Q: A histidine sits amid the charged side chains of this site on bacterial holo-[acyl-carrier-protein] synthase. How does the starting design, a 67-residue minibinder, meet it?

The target is MIIGIGNDIFEVTRMKRELERDGESLKRQLFTPREIVYCESKRYPERHFAARFAAKEALLKALSTGLTTEMSWHEVEIQNKQNGQPFFMLSGKILETANRLGANKLFLSLSHTEEWASANVILES

The starting binder is MTEEEIFRRMDLAFEREMAARRYINALIDATDDPDVKRALKQRLRRVDEIYDRAIDGLLRMLREARA

A model of the two together, with the target as the first chain:
Amino acid sequence: MIIGIGNDIFEVTRMKRELERDGESLKRQLFTPREIVYCESKRYPERHFAARFAAKEALLKALSTGLTTEMSWHEVEIQNKQNGQPFFMLSGKILETANRLGANKLFLSLSHTEEWASANVILES
Amino acid sequence: MTEEEIFRRMDLAFEREMAARRYINALIDATDDPDVKRALKQRLRRVDEIYDRAIDGLLRMLREARA
């Protein structure tokens, strides 16, 4: 049974600007170390960062929650299977929220162009 | 330092950050005192700052090793 749906779109050039600010502190705040290493290995890192951020926002929408003080963006990590398919690894308060809602299966689809990244999330019991 | 060791240290720092956050959140959940909650939330931000500096250093080392 579908118990949540979320969608988000994020501008790639905005992601590039925000992540290139002094010290790159925002990049480390929004993404796990392994996500950073993965995205920076790509020809156009900003597209992959934008897609991952859109995925995290879409997940919060599907969970009907915002990022609370007790939550961290590091509690959501997007990884890729060998075939390239993206998926979520959850921890912390965000995992607790998903478990409380009975979200036993999480589905993620990512897309990006030069200008925009898009993510769709479906939560299923 | 090798890339393998850098990755190991990044994983360890990340695990420690998550464990510290979990512990502090349990303390926040256990109290009704708003002043104590506020202090604990400030401690969460301090945890984030400490582990942010550690990860920043490790990522710089990794980029240098791959250059």
């Amino acid at each position: 049974m579908i118990i949540g749906i979320g969608n988000d779109i994020f501008e790639v050039t905005r992601m590039k600007r925000e992540l290139e600010r002094d010290g790159e502190s925002l990049k480390r705040q929004l993404f796990t170390p392994r996500e950073i290493v993965y995205c920076e290995s790509k020809r156009y890192p900003e597209r992959h960062f934008a897609a991952r951020f859109a995925a995290k926002e879409a997940l919060l929408k599907a969970l009907s929650t915002g990022l609370t003080t007790e939550m961290s963006w590091h509690e959501v990590e997007i990884q890729n299977k060998q075939n390239g398919q993206p998926f979520f690894m959850l921890s912390g308060k965000i995992l607790e929220t998903a478990n409380r809602l009975g979200a036993n299966k999480l589905f993620l689809s990512l897309s990006h162009t030069e200008e925009w990244a898009s993510a769709n999330v479906i939560l299923e019991s | 330092m090798t890339e393998e060791e850098i990755f190991r240290r990044m994983d360890l720092a990340f695990e420690r950050e998550m464990a510290a956050r979990r512990y502090i959140n349990a303390l926040i959940d256990a109290t009704d005192d708003p002043d104590v909650k506020r202090a604990l939330k400030q401690r969460l931000r301090r945890v984030d700052e400490i582990y942010d500096r550690a990860i920043d250093g490790l990522l710089r080392m990794l980029r240098e090793a791959r250059a």

A: Every structure and every shift in binding here is computed, and none is confirmed by measurement. On binder helix 1, F14 and E17 meet target H74, while R21 and N25 reach the loop around target E70. Binder helix 2 brings D52, D56 and L59 against target R28. Each variant is built on the best design so far, the baseline, and compared with it.

Q: Should K41R go into the next round of design?

A: Yes, it is predicted to boost binding, and it joins the baseline. On helix 2, arginine rests against target T69 and forms a salt bridge with target E70, just as lysine does. Its broader charged group may suit that glutamate better. Binder F7 also gains contact with target R34.

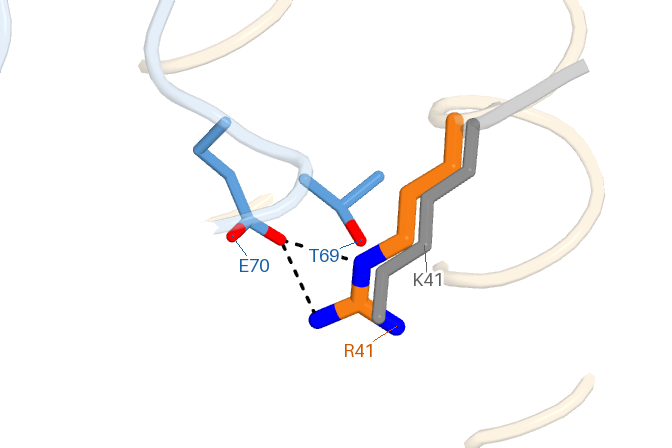
K41R beside target T69 and E70, with the old side chain gray, the new one orange and target residues blue. In every panel, a dashed line is a polar contact in that particular model; only those that persist from model to model count as bonds in the text.

Q: Could L44V with L62A boost affinity?

A: No, the pair likely reduces it sharply. Both sit on helix 2, where L44 grazes target T69 and E70 and L62 lies against target V37. The variant has no reliable placement on the target. Smaller side chains may leave packing gaps, but neither change can be singled out.

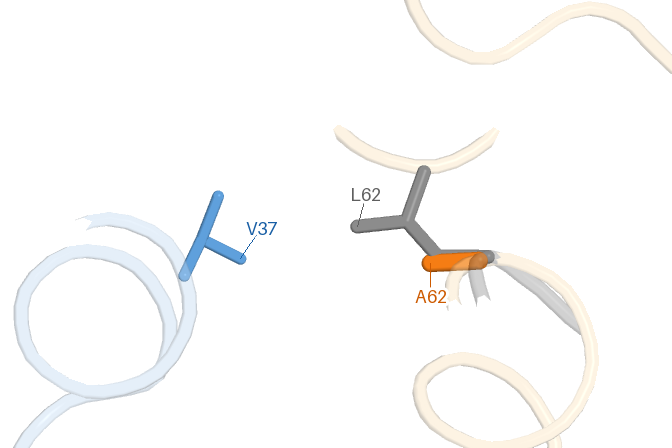
L62A near target V37, with the variant laid onto the earlier design's pose.

Q: Is the D52S version a better binder than the baseline?

A: No, it is predicted to be a far poorer one. D52, on helix 2, lies against target R28 and pairs with its charge. Serine is shorter and neutral, which may explain why no dependable bound arrangement emerges.

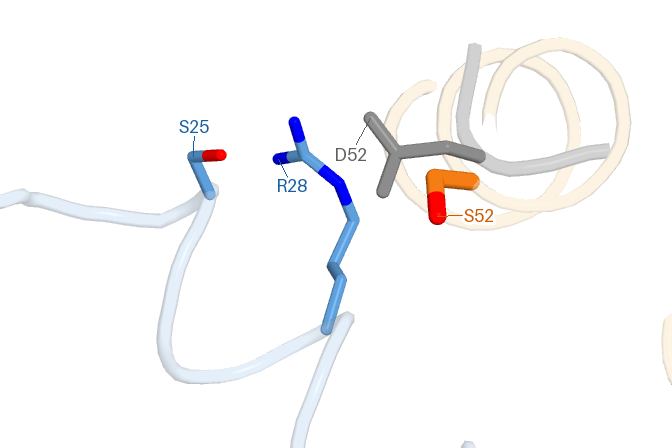
D52S with target S25 and R28.

Q: True or false: D52N would outperform the baseline.

A: False, it is expected to underperform badly, again with an uncertain pose. Asparagine keeps roughly the size of aspartate but cannot form the salt bridge to target R28, suggesting that the charge itself matters.

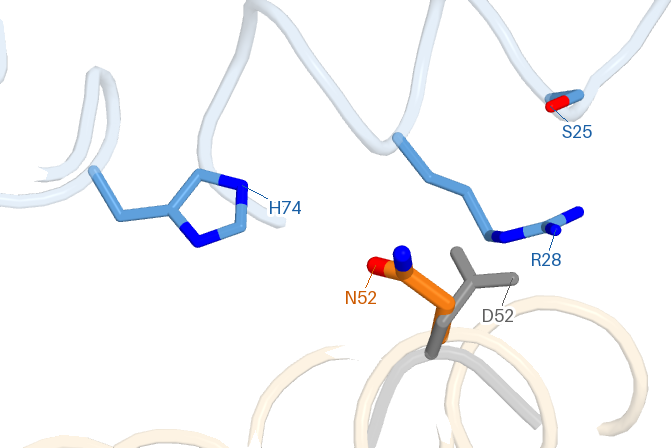
D52N with target S25, R28 and H74.

Q: If R66K were the only difference from the baseline, would binding remain the same?

A: No, predicted binding falls steeply. R66, at the end of helix 2, only brushes target V37, and lysine holds no lasting contact. Binder F7 loses target R34 and binder M18 loses target H74, while binder Y51 gains target P33 and H74. These shifts do not clearly explain so large a drop.

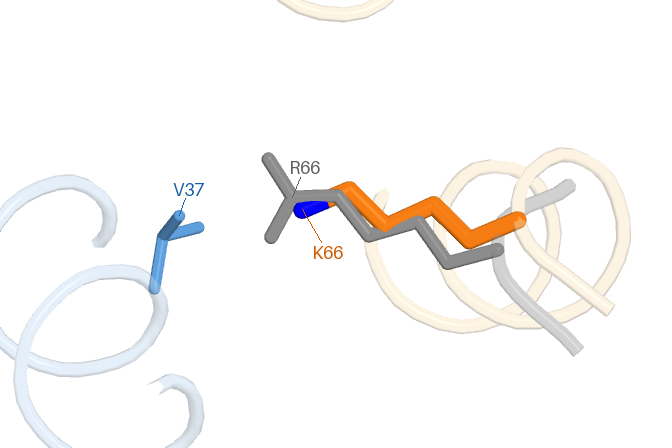
R66K near target V37.

Q: Is R21I bad news for binding?

A: Yes, very bad news in the predictions. From helix 1, R21 hydrogen-bonds to the backbone of target E70 and M71 and leans on target S72. Isoleucine's short, branched side chain cannot donate such bonds, which is probably why the variant finds no convincing pose.

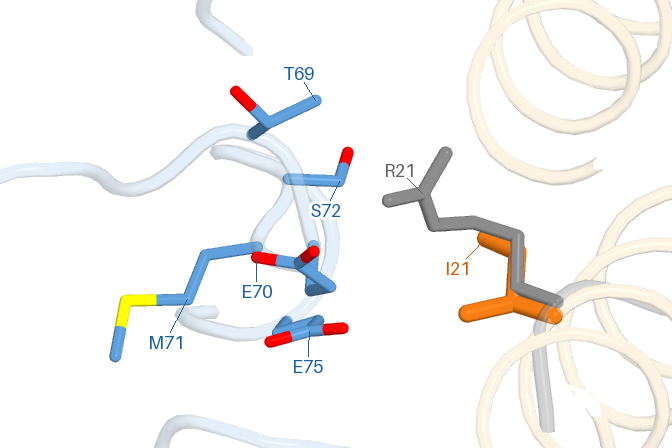
R21I laid onto the earlier design's pose, with target T69, E70, M71, S72 and E75.

Q: Should M18G go into the next round?

A: No, it is predicted to undermine binding severely. M18, on helix 1, sits against target H74, whereas the glycine variant cannot be placed reliably. Glycine removes that packing surface and may also loosen the helix.

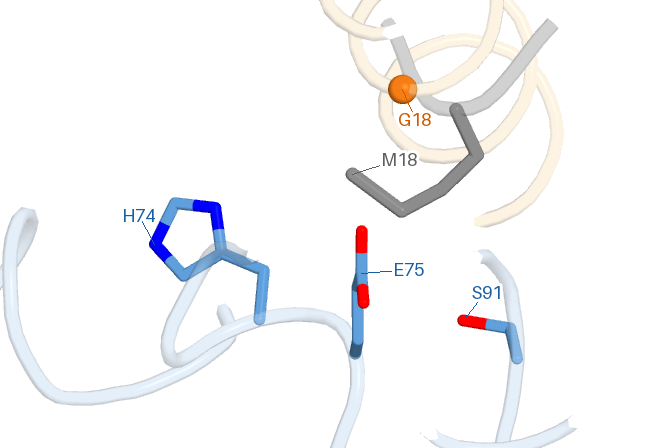
M18G with target H74, E75 and S91.

Q: Could D11E boost affinity?

A: No, a large reduction is expected. D11, on helix 1, forms a salt bridge with target R34, but glutamate only skims it. Binder F7 also loses target R34, and binder I55 loses target P33. The charge is unchanged, so the extra length may be the difficulty.

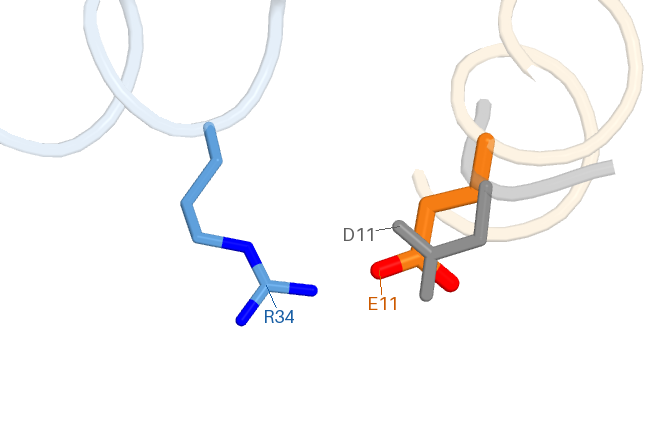
D11E beside target R34.

Q: Is the version with R21K and D56Q a better binder?

A: No, it is modelled as much poorer, with no trustworthy pose. It replaces both the arginine that bonds to the backbone of target E70 and M71 and a helix 2 aspartate that pairs with target R28. Either loss could matter, and this variant cannot separate them.

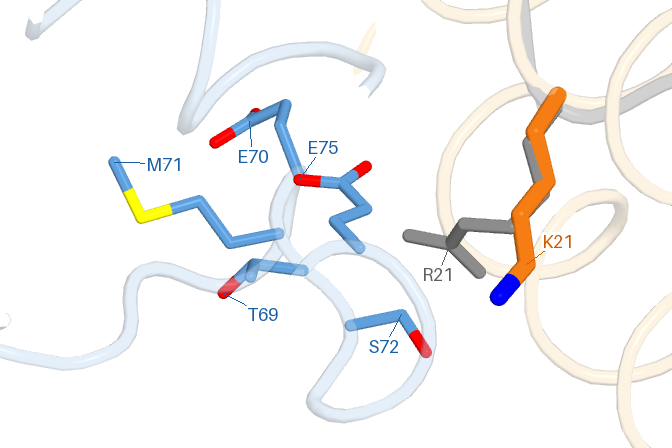
R21K with target T69, E70, M71, S72 and E75, the variant laid onto the earlier design's pose.

Q: True or false: F7L would outperform the baseline.

A: True, it is predicted to, and it is carried forward with K41R. Early in helix 1, phenylalanine touches target R34 and V37. Leucine keeps only the valine contact, while binder M18 gains target E75. A smaller hydrophobic side chain may let the helix settle more comfortably.

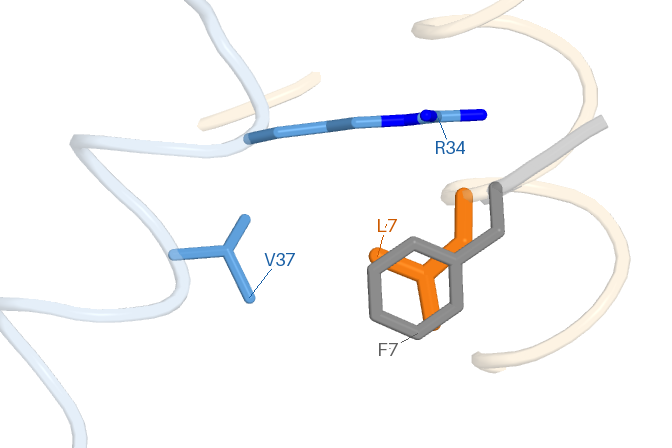
F7L with target R34 and V37.

Q: If E17M and L62Y were the only differences, would binding remain the same?

A: No, predicted binding increases, and both enter the baseline. On helix 1, methionine trades glutamate's hydrogen bond to target H74 for packing against it. On helix 2, tyrosine rests on target V37, which leucine by now hardly reaches. Binder Y51 also gains target P33. Fuller nonpolar contact may be the reason, though neither change can take the credit alone.

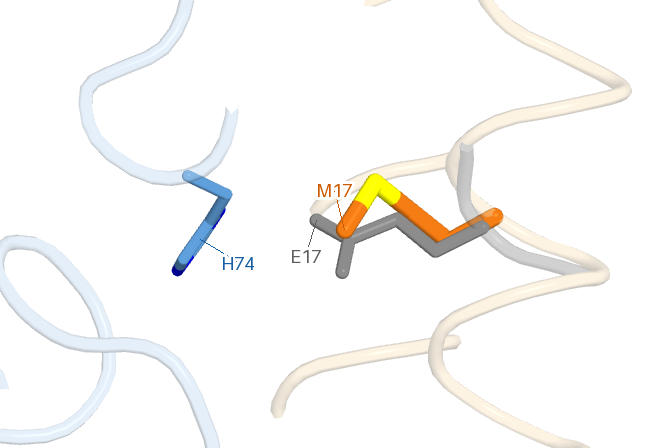
E17M beside target H74.

Q: Is D52F bad news for binding?

A: Yes, the computed loss is large. Phenylalanine lies against target R28 and Q29, but the salt bridge is gone, and binder L59 loses its contact with target R28. As with serine and asparagine, the missing charge looks costly, and added bulk does not appear to compensate.

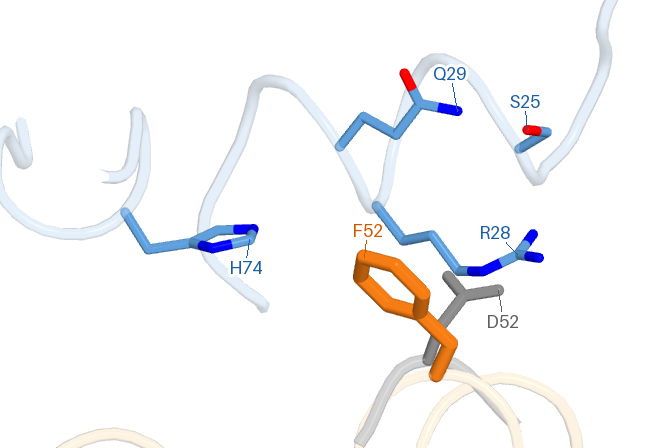
D52F with target S25, R28, Q29 and H74.

Q: Should D11E go into the next round on the present baseline?

A: No, it is again predicted to undermine binding, though less severely. This time glutamate keeps the salt bridge to target R34, so a broken bridge cannot explain both results. The shorter aspartate may simply pair with less strain.

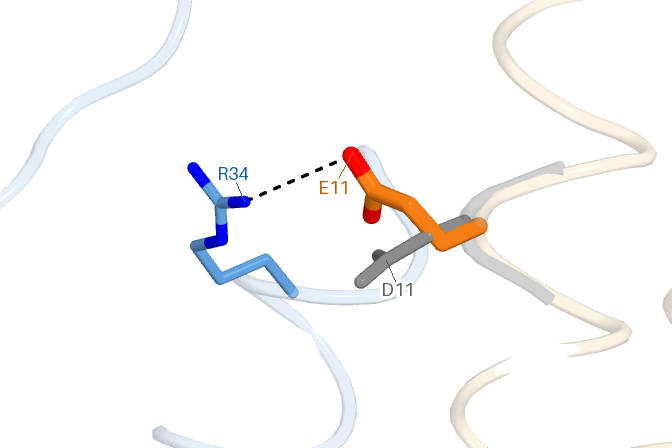
D11E and target R34.

Q: Could D52F with L59F boost affinity?

A: No, together they likely reduce it greatly, and the pose becomes uncertain. In the baseline, D52 pairs with target R28, and L59, further along helix 2, fits against target R28 and I36. D52F is already damaging alone, so L59F offers no evident rescue, and its own effect is unknown.

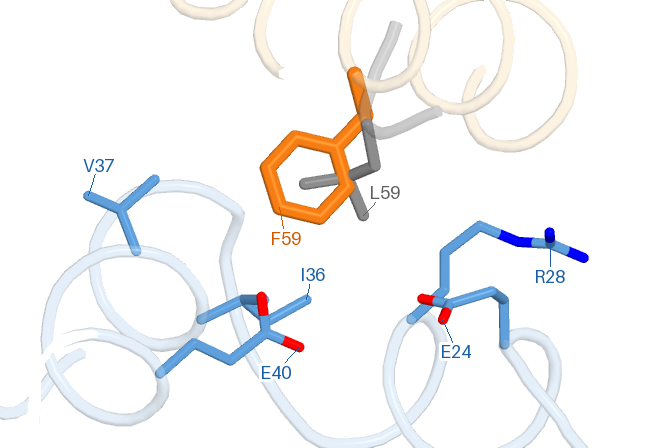
L59F with target E24, R28, I36, V37 and E40.

Q: Is the Y62V version a better binder?

A: No, it is predicted to be far poorer. Tyrosine rests on target V37, but with valine the binder adopts a different pose, in which position 62 meets target I2 and I5. Valine may be too short to hold this end of helix 2 at the original site.

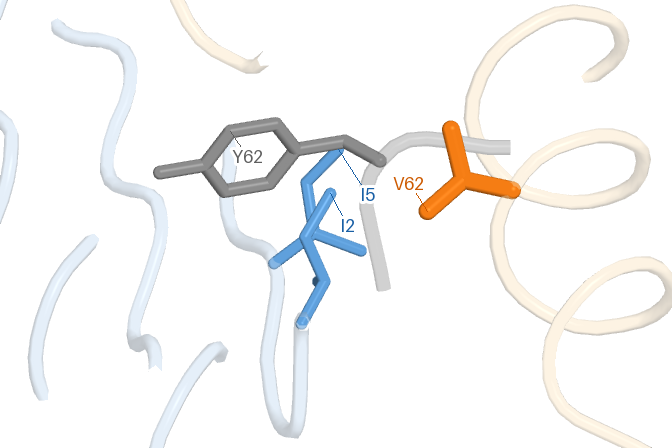
Y62V with target I2 and I5, the old binder laid onto the new pose.

Q: True or false: R21K alone would outperform the baseline.

A: False, it is expected to underperform by a wide margin. Lysine loses the backbone bonds to target E70 and M71 and just grazes target S72, while binder N25 stops packing against target E70. Positive charge seems insufficient without arginine's reach and its several hydrogen-bond donors.

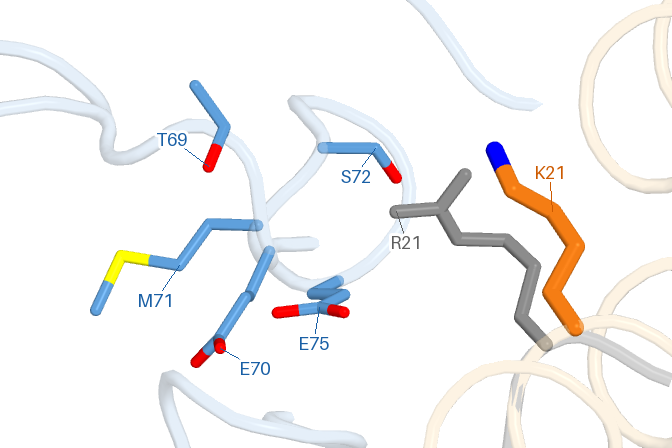
R21K with target T69, E70, M71, S72 and E75.

Q: If R21M were the only difference, would binding remain the same?

A: No, modelled binding drops heavily, and no reliable pose appears. Methionine is long and flexible but has no side-chain donor for the backbone of target E70 and M71. Together with isoleucine and lysine, it points to a need for arginine's guanidinium group.

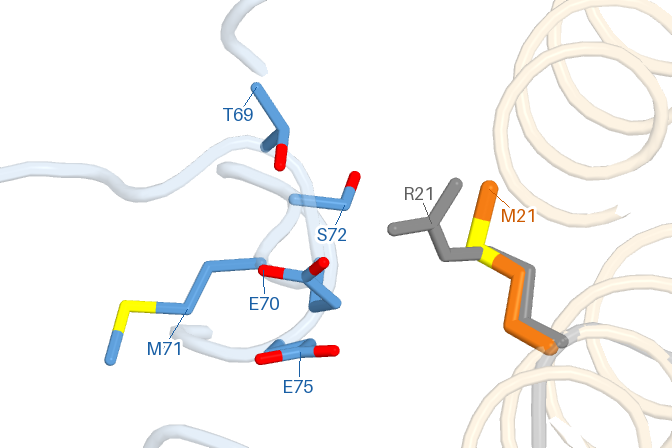
R21M laid onto the earlier design's pose, with target T69, E70, M71, S72 and E75.

Q: Is R43E bad news for binding?

A: No, it is predicted to be neither good nor bad, and the baseline keeps R43. Neither side chain at this helix 2 position makes lasting contact with the target, which probably explains why reversing the charge is tolerated.

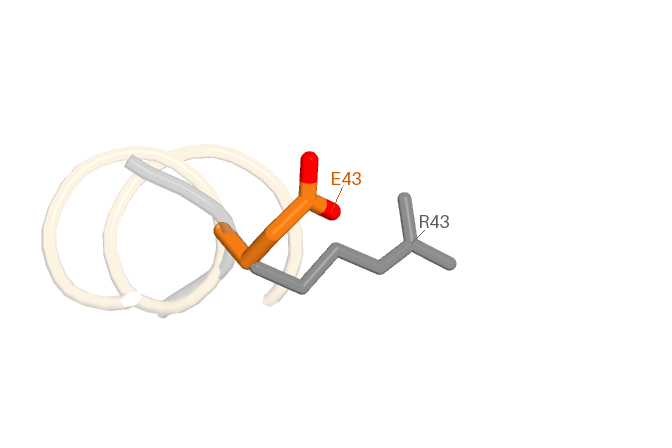
R43E, with no target residue close enough to be drawn.

Q: Should N25W go into the next round?

A: No, it is expected to weaken binding. N25, on helix 1, hydrogen-bonds to the backbone of target E70 and touches target E70 and K93. Tryptophan keeps only the packing with that glutamate, and binder R21 loses both its backbone bonds, perhaps through crowding. Binder D29 is no longer near the like charge of target E96, but that apparently does not make up the loss.

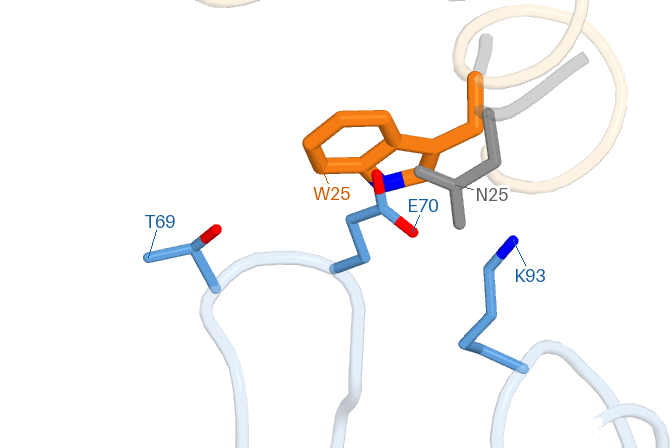
N25W with target T69, E70 and K93.

Q: Which design is best overall?

A: The one carrying F7L, E17M, K41R and L62Y. It is predicted to bind far better than the start, with a confidently modelled interface.

Its sequence is MTEEEILRRMDLAFERMMAARRYINALIDATDDPDVKRALRQRLRRVDEIYDRAIDGLLRMYREARA

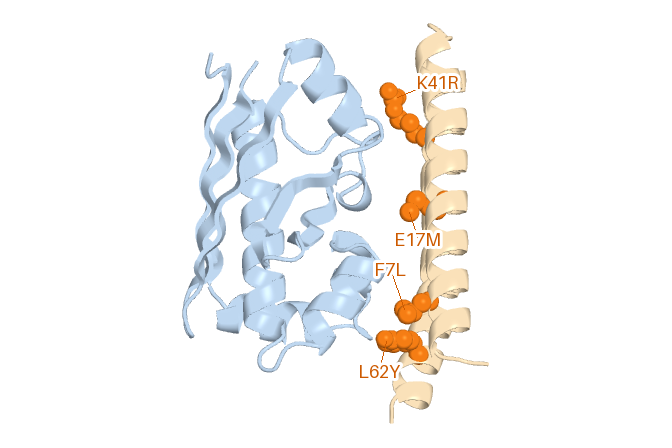
The whole final complex, with the target pale blue, the binder pale orange and the side chains that differ from the start as orange spheres.

Q: What does this target want from a binder?

A: The predictions favor precise polar anchors around a nonpolar middle. The anchors are binder R21 and N25 for the backbone of the target's E70 loop, and aspartates at binder 52 and 11 for target R28 and R34, respectively. Arginine is preferred to lysine at binder 41, facing target E70. Binder D29, D56 and R63 add salt bridges, though none is tested alone.

In the middle, binder M10, F14, M17, M18, Y51 and I55 cover target P33 and H74. Around target V37, the predictions favor leucine at binder 7 and tyrosine at binder 62, the latter gain seen only together with M17.

On the binder, they argue against replacing R21, even with lysine, removing the charge at 52, lengthening D11, cutting back to glycine at 18 or valine at 62, and putting tryptophan at 25. They also favor keeping R66 over lysine, although its contacts do not show why.